Q: What is the target, and how does the starting design sit on it?

A: The target is the ATP-binding protein of an iron ABC transporter: MADVARDHIIRVSDLTVGFGERLILDKLSLDVRKGEILGFVGPSGAGKSVLMRTIIGLMPKRSGHIEVMGIDLGSADADMRRGIERRWGILFQQGALFSSLTVRQNIQFPIREYLDVSQRLLDEITFAKLSMVGLKPEAIDLYPSELSGGMIKRVGLARALALDPEIVFLDEPTAGLDPIGAANFDDLVRTLQRTLGLTVFMVTHDLDSLYTACDRIAVLGDGKVIAVGTINDMRASQHPWLKSYFHGKRGRAAAG

The binder is a nanobody, numbered sequentially rather than by an antibody scheme: QVQLQESGGGLVQAGSSLRLACAATGSSAGFDLIGWYRQAPGKQRGMVAIIAGGGGTLYADSVKGRFTISRDNAKNTVYLQMNSLKPEDTATYYCHAEKFRFLLDSFELFKYWGQGTQVTVSS

Backbone model:
Amino acid sequence: MADVARDHIIRVSDLTVGFGERLILDKLSLDVRKGEILGFVGPSGAGKSVLMRTIIGLMPKRSGHIEVMGIDLGSADADMRRGIERRWGILFQQGALFSSLTVRQNIQFPIREYLDVSQRLLDEITFAKLSMVGLKPEAIDLYPSELSGGMIKRVGLARALALDPEIVFLDEPTAGLDPIGAANFDDLVRTLQRTLGLTVFMVTHDLDSLYTACDRIAVLGDGKVIAVGTINDMRASQHPWLKSYFHGKRGRAAAG
Amino acid sequence: QVQLQESGGGLVQAGSSLRLACAATGSSAGFDLIGWYRQAPGKQRGMVAIIAGGGGTLYADSVKGRFTISRDNAKNTVYLQMNSLKPEDTATYYCHAEKFRFLLDSFELFKYWGQGTQVTVSS
């Protein structure tokens, strides 16, 4: 059987997702290329995170196809699904740390779900991941309530990296951070993407992140991708929402 | 509405065993984390044992080898088998669960605590 090289790592085709009679995504198609940072943006309430959650299996689709790493998730059995799941990491909105677990325990959580390794190895992996995300080792036994918002995001990222994934999904990763913290987080994501060869799917409404961290941007409108391209392509668009978003006061400030 | 109800506590002699049960009602099932925490007077509440949605378990060092957590999904109940009890195990034991719920453009972490059941171990 011949292996076929592909330039995409995620392919979504005609995806429909809804709640009852309300459609959130309506025949949406989008490719994510291996090794890129793709920013997924759209109006508030448009369902930006619904796409990400459907790809990772947290929401059922009504129709359409989702292929990840060459595997159609709709036809994947439990073993194939587990094999894909250990090769991706997820930073959920607001970090999504278990409040009753320490930093150590939160980061080790996905490792314990997939691997049977010694506590010594778990701890060594944990210290390495803390270092990767710029956190001091003294944080390891703190609880989430003892962390700043920026530290919570970095612990969440360390957890997402715990199994050395090929894909990282980031759900509003800079939301709630001040501008300096947000810029530092974007720089961290870009550095990790470059040094580890990660593919990053980022759901965001943060213009600075789109300008500084994303290779391509995909825009959600009316349940579909209405534009895909570079930041320059977005700024050249005649679509009313794109003009308002990228050329409004905040868009001009982000451009510099 | 999700409620967690503990049972099985009591007063026992050192060396004895107890089995705690945590019955969950109003749950659609599938907590991401569920297990047992304890708080002795004047101490902080601490993890005793948890079981993750995928079945993995984690124990506090002080109870490893003596306590076993298990889950009966048909009864939506989590058990803590406590063997070789020591006076240091005296505490109020709480069932705790956490579940991520995803909303259209956001998510929330829902946290649930039981009322607690007293375990007293006399020397």

Its CDR3 reaches from the target's G45 loop past R53 to the loop spanning F92 to L101. CDR1 meets target F98 and L101, while CDR2 lies against the helix carrying Q105 and F109. All complexes here are models, and the binding outcomes are predicted from them, not measured.

Q: Binder D105, in CDR3, hydrogen-bonds to the backbone of target G45, A46 and K48, and through its own backbone to Q93. How would D105V change engagement?

A: It weakens predicted engagement. Valine only grazes G45 and Q93, and binder F107 loses its bond to Q93. A nonpolar side chain cannot hydrogen-bond to that loop, which probably matters in this pose.

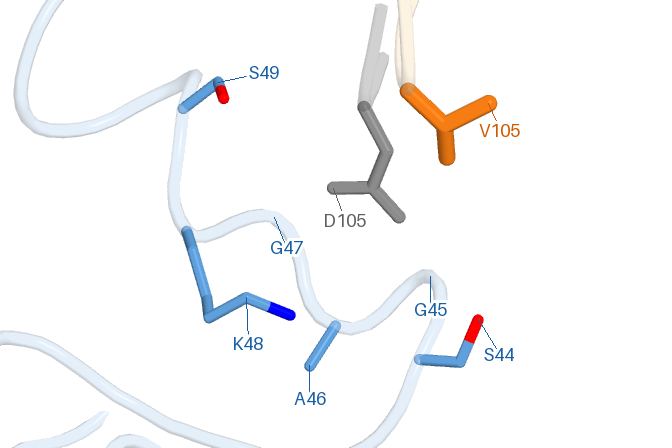
D105V beside target G45, A46 and K48, with the old side chain gray, the new one orange and target residues blue. Dashes in these pictures mark polar contacts in a single prediction; some don't hold up in repeat predictions, and the text doesn't count them.

Q: Binder L104 rests on target I24 and G47. Would L104M be preferred over the starting design?

A: No, neither is predicted to bind better. Methionine, similarly hydrophobic, keeps the I24 contact and makes a backbone hydrogen bond to target R53.

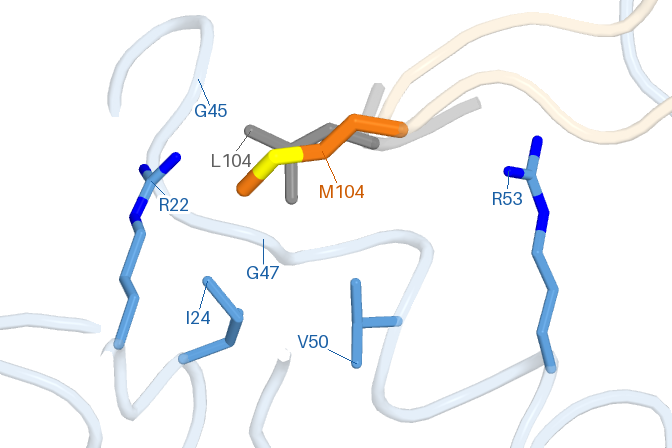
L104M near target I24, G47 and R53.

Q: Binder D105 holds the target's G45 loop, and S106 bonds through its backbone to target R53. Is D105S+S106A tolerated without loss of affinity?

A: No, predicted affinity falls. Those bonds disappear, leaving slight contact with Q93 and R53. Lost polar anchoring is a plausible cause, though the two effects cannot be separated.

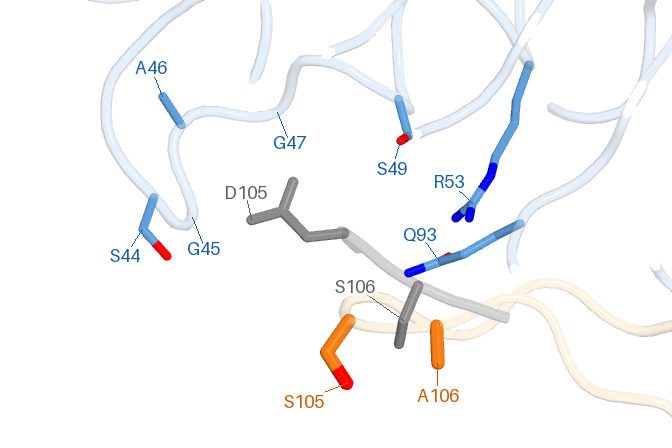
D105S+S106A near target G45, R53 and Q93.

Q: Take binder L104 again, against target I24 and G47. Does binding drop with L104S?

A: No, it holds steady in the prediction. Serine gives up the packing and makes a backbone bond to R53, so a large hydrophobic side chain seems dispensable here.

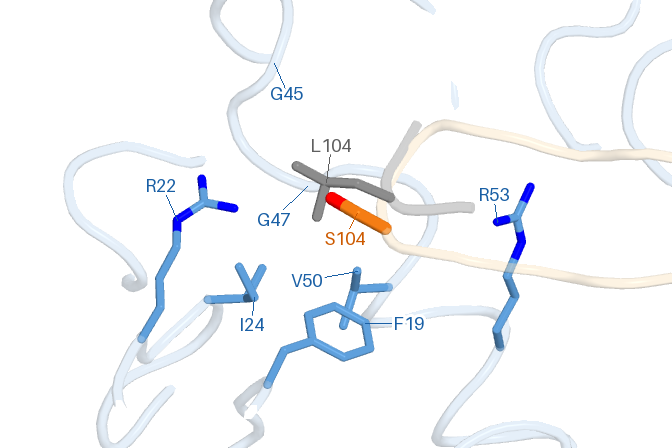
L104S near target I24, G47 and R53.

Q: Binder S106 bonds to target R53, while F107 lies against Q93, Q94 and A96, with a backbone bond to Q93. Is S106I+F107N beneficial, detrimental or neutral?

A: Detrimental, as modeled. Asparagine bonds to the Q93 backbone, but isoleucine only brushes R53, and binder L103 loses its bond to that arginine. A looser hold on R53 may be responsible, but neither substitution is isolated.

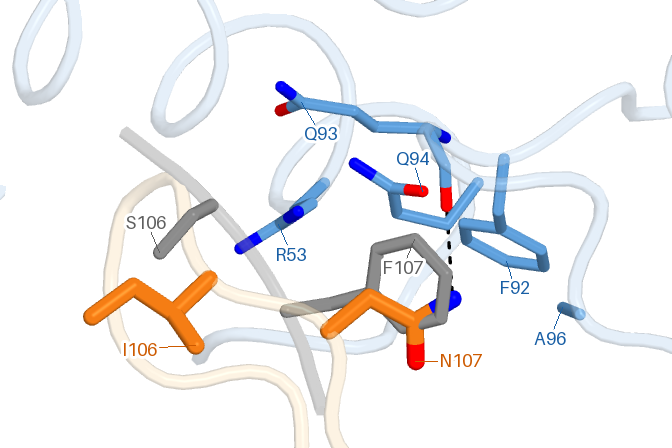
S106I+F107N near target R53, Q93 and A96.

Q: If F107T alone replaces that ring against target Q93, Q94 and A96, is the binder stronger or weaker?

A: Stronger, by prediction, and it becomes the current lead. Threonine trades those contacts for a hydrogen bond to target R53. A small hydroxyl group able to engage the arginine apparently suits this polar spot better than a ring.

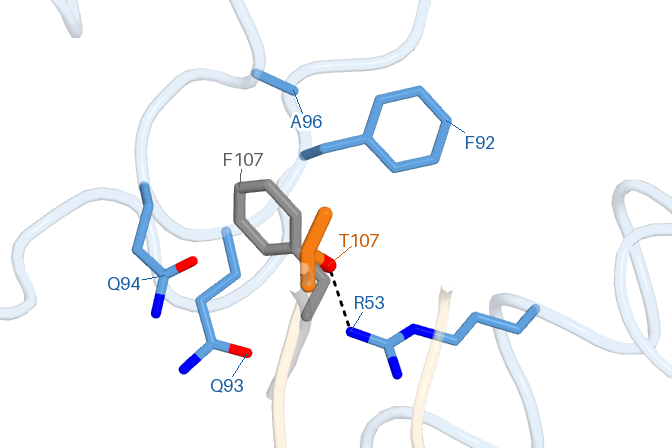
F107T near target R53, Q93 and A96.

Q: In CDR1, binder L33 touches target F98 and L101. How would L33F change engagement?

A: Predicted engagement strengthens, so L33F joins F107T in the current lead. Phenylalanine keeps both contacts and reaches target F109, probably filling this hydrophobic patch more completely. Binder G54 also gains a backbone bond to target E113, although binder Y37 loses a bond to S100.

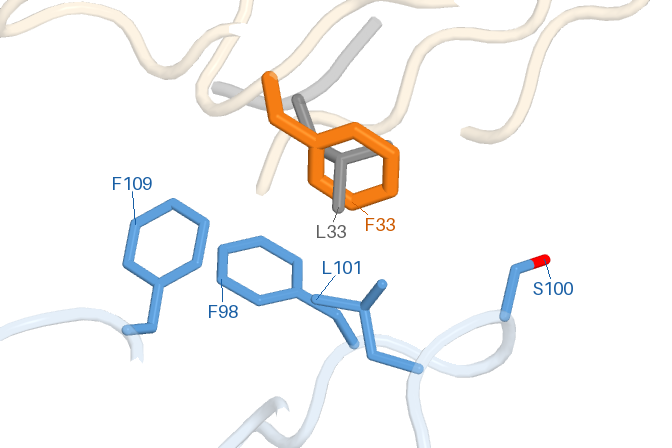
L33F among target F98, L101 and F109.

Q: In CDR2, binder I50 sits against target L101, and binder L58 against Q105 and R112. Would I50P+L58V be preferred over the current lead?

A: No, the current lead is predicted to bind far better. Proline scarcely reaches L101, and valine retains only R112. Proline may also distort the binder's strand, but the pair leaves the cause unresolved.

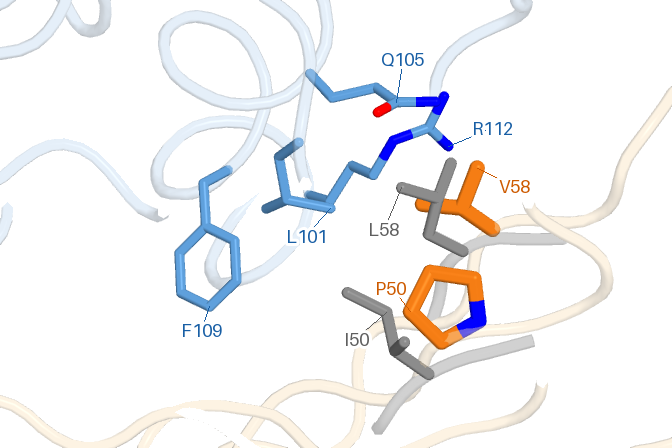
I50P+L58V near target L101, Q105 and R112.

Q: Binder F102 nestles against target R53, L58 and F92. Is F102Y tolerated?

A: Yes, with predicted affinity about unchanged. Tyrosine meets the same residues, suggesting the ring does the work and the hydroxyl adds little.

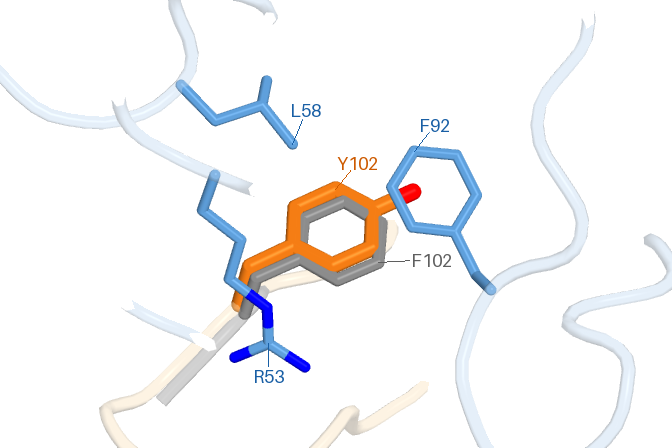
F102Y against target R53, L58 and F92.

Q: Binder G54 has a backbone bond to target E113, and F102 still meets R53, L58 and F92. Does binding drop with G54R+F102Y?

A: No, predicted binding holds steady, and neither is kept. Tyrosine's contacts are unchanged. Arginine keeps the E113 bond, forms a salt bridge with target E85, and packs against E113 and Y114, hydrogen-bonding to the latter. Repulsion from nearby target R82 may cancel those gains.

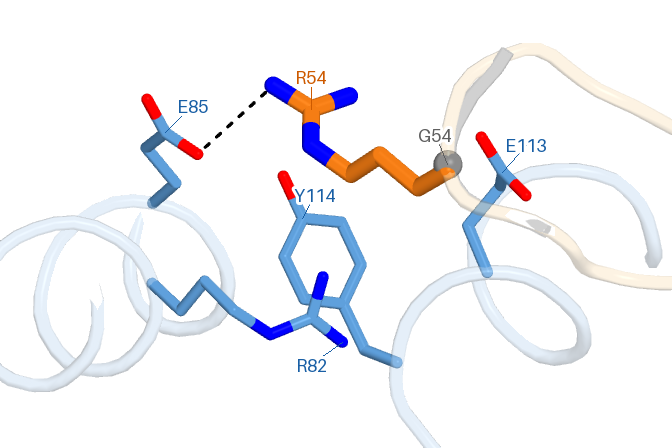
G54R near target R82, E85, E113 and Y114.

Q: Binder A52 touches target F109 and E113, and G56 bonds through its backbone to E113. Which label fits A52L+G56P: beneficial, detrimental or neutral?

A: Beneficial in the prediction, and both enter the current lead. Leucine adds target R112 to its contacts, proline lies against R112 and E113, and binder G53 gains a backbone bond to E113, while binder I50 leaves L101. Fuller coverage of the helix and a stiffer loop could both help, but neither substitution can take sole credit.

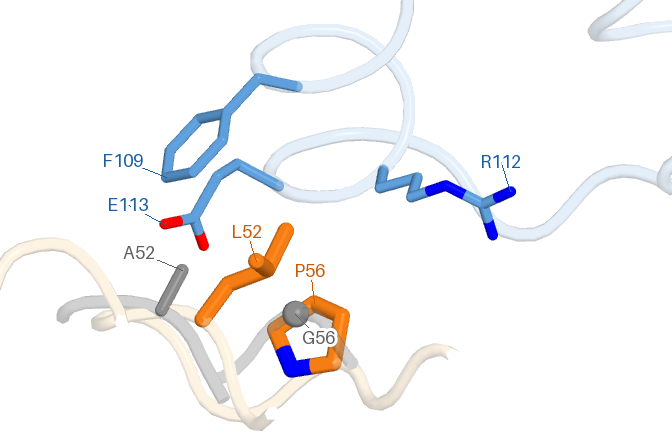
A52L+G56P against target F109, R112 and E113.

Q: In the current lead, binder D105 has just its backbone bond to target Q93. Would D105T make a stronger or weaker binder?

A: Neither; the prediction is comparable. Threonine only skims R53 and Q93, while binder L104 picks up target M59. Aspartate no longer bonds to the G45 loop in this lead, so there may be less to lose than with D105V.

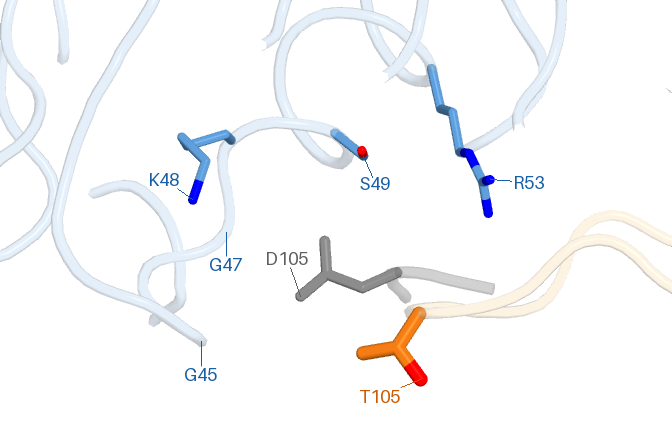
D105T near target G45, K48 and R53.

Q: Binder G53 bonds through its backbone to target E113. How would G53H change engagement?

A: Modeled engagement stays about the same. Histidine keeps that bond, which needs no particular side chain, and adds no contact.

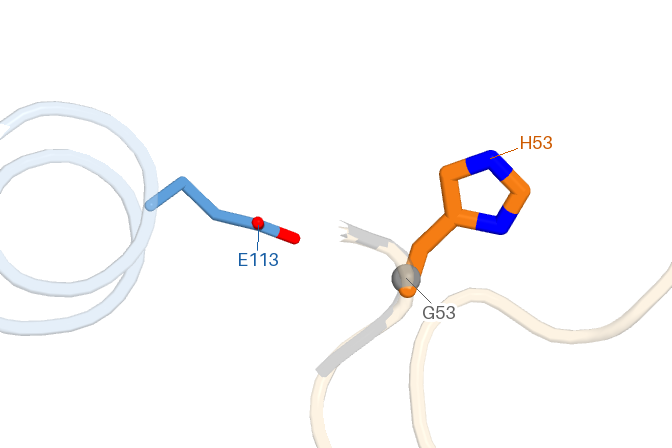
G53H beside target E113.

Q: Binder S106 makes a backbone bond to target R53. Would S106W be preferred over the current lead?

A: No, neither has a predicted edge. The bond survives, unlike in the pairs containing S106A or S106I, suggesting that backbone placement matters more here than side-chain size.

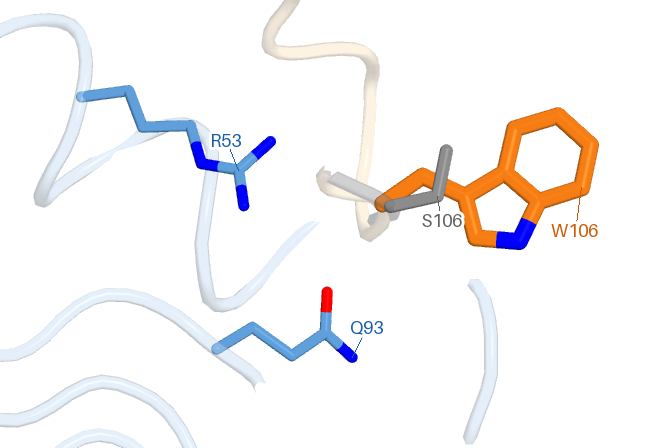
S106W near target R53 and Q93.

Q: Binder F100 lies on target A96, L97 and F98. Is F100W tolerated without loss of affinity?

A: Yes, expected affinity is similar. Tryptophan keeps that packing and hydrogen-bonds to the backbone of A96 and L97. Other CDR3 contacts shift, with binder T107 gaining a bond to Q93 and D105 losing one. The contacts do not explain the lack of improvement.

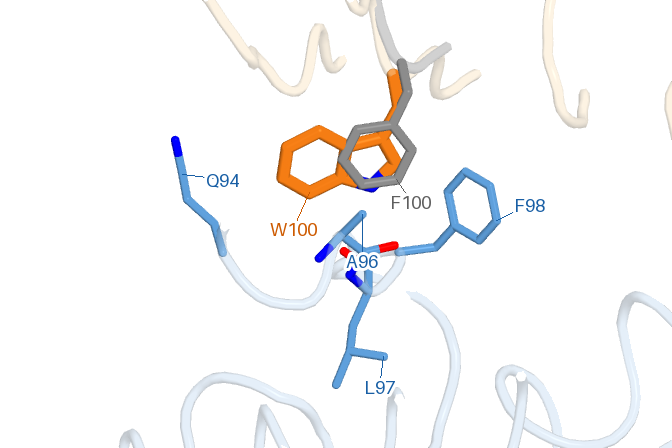
F100W against target A96, L97 and F98.

Q: Binder F33 spans target F98, L101 and F109. Does binding drop with F33S?

A: Yes, predicted binding drops sharply. Serine touches only F98, and CDR2 loosens too: binder L52 loses R112 and E113, and G53 loses its E113 bond. The order of phenylalanine, leucine, then serine suggests that hydrophobic bulk here supports the neighboring interface.

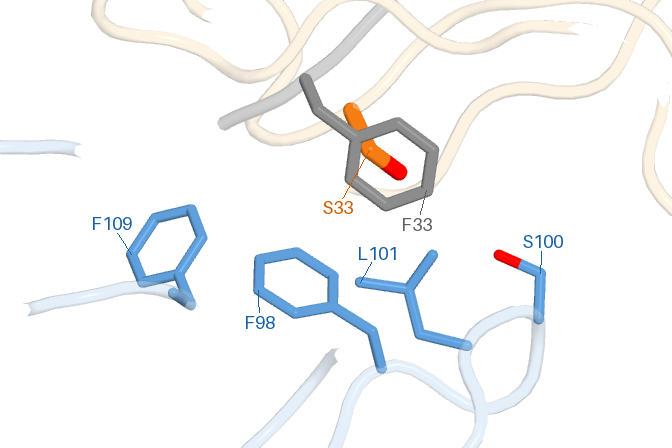
F33S near target F98, L101 and F109.

Q: Binder D32 touches target F98, and D105 has its backbone bond to Q93. Is D32L+D105S beneficial, detrimental or neutral?

A: Detrimental, the model predicts. Leucine still meets F98, but serine makes only glancing contact with R53 and Q93. Despite some gains elsewhere, binder E98 loses its bonds to target S99, and H96 its packing on S100. That disruption may explain the decline, though neither substitution is tested alone.

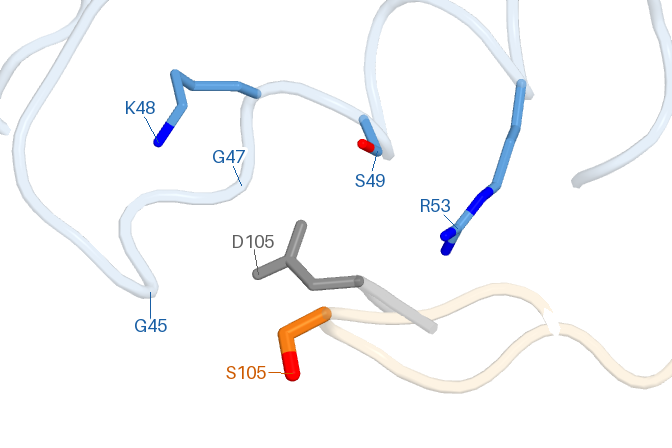
D105S near target G45, K48 and R53.

Q: Which design comes out best overall?

A: The one carrying L33F+A52L+G56P+F107T, predicted to bind far better than the start, with a confidently modeled interface: QVQLQESGGGLVQAGSSLRLACAATGSSAGFDFIGWYRQAPGKQRGMVAIILGGGPTLYADSVKGRFTISRDNAKNTVYLQMNSLKPEDTATYYCHAEKFRFLLDSTELFKYWGQGTQVTVSS

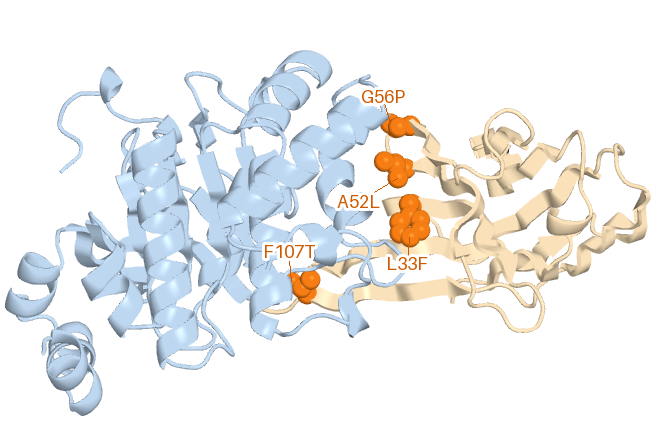
The final complex, with the target pale blue, the binder pale orange and side chains that differ from the start as orange spheres.

Q: What does this target want from a binder?

A: The predictions favor a large hydrophobic side chain at binder position 33, with phenylalanine the best tried, covering target F98, L101 and F109. They favor L52 with P56 against the helix at R112 and E113, and threonine at 107 bonding to R53. Aromatic rings at binder 100 and 102 cover the target's A96 to F98 stretch and its R53, L58 and F92 patch. Binder Y37, H96 and E98 supply hydrogen bonds around target S99 and S100, though none is substituted here.

Binder positions 53, 54, 104 and 106 accept quite different side chains without predicted gain, in models where backbone bonds to E113 or R53 are present. The predictions argue against shrinking F33 to serine, against I50P+L58V, and against changes that loosen CDR3's hold on R53 or S99. At binder 105 they favor keeping aspartate: threonine is tolerated once the G45 loop bonds are gone, but valine and both serine-containing pairs fare worse.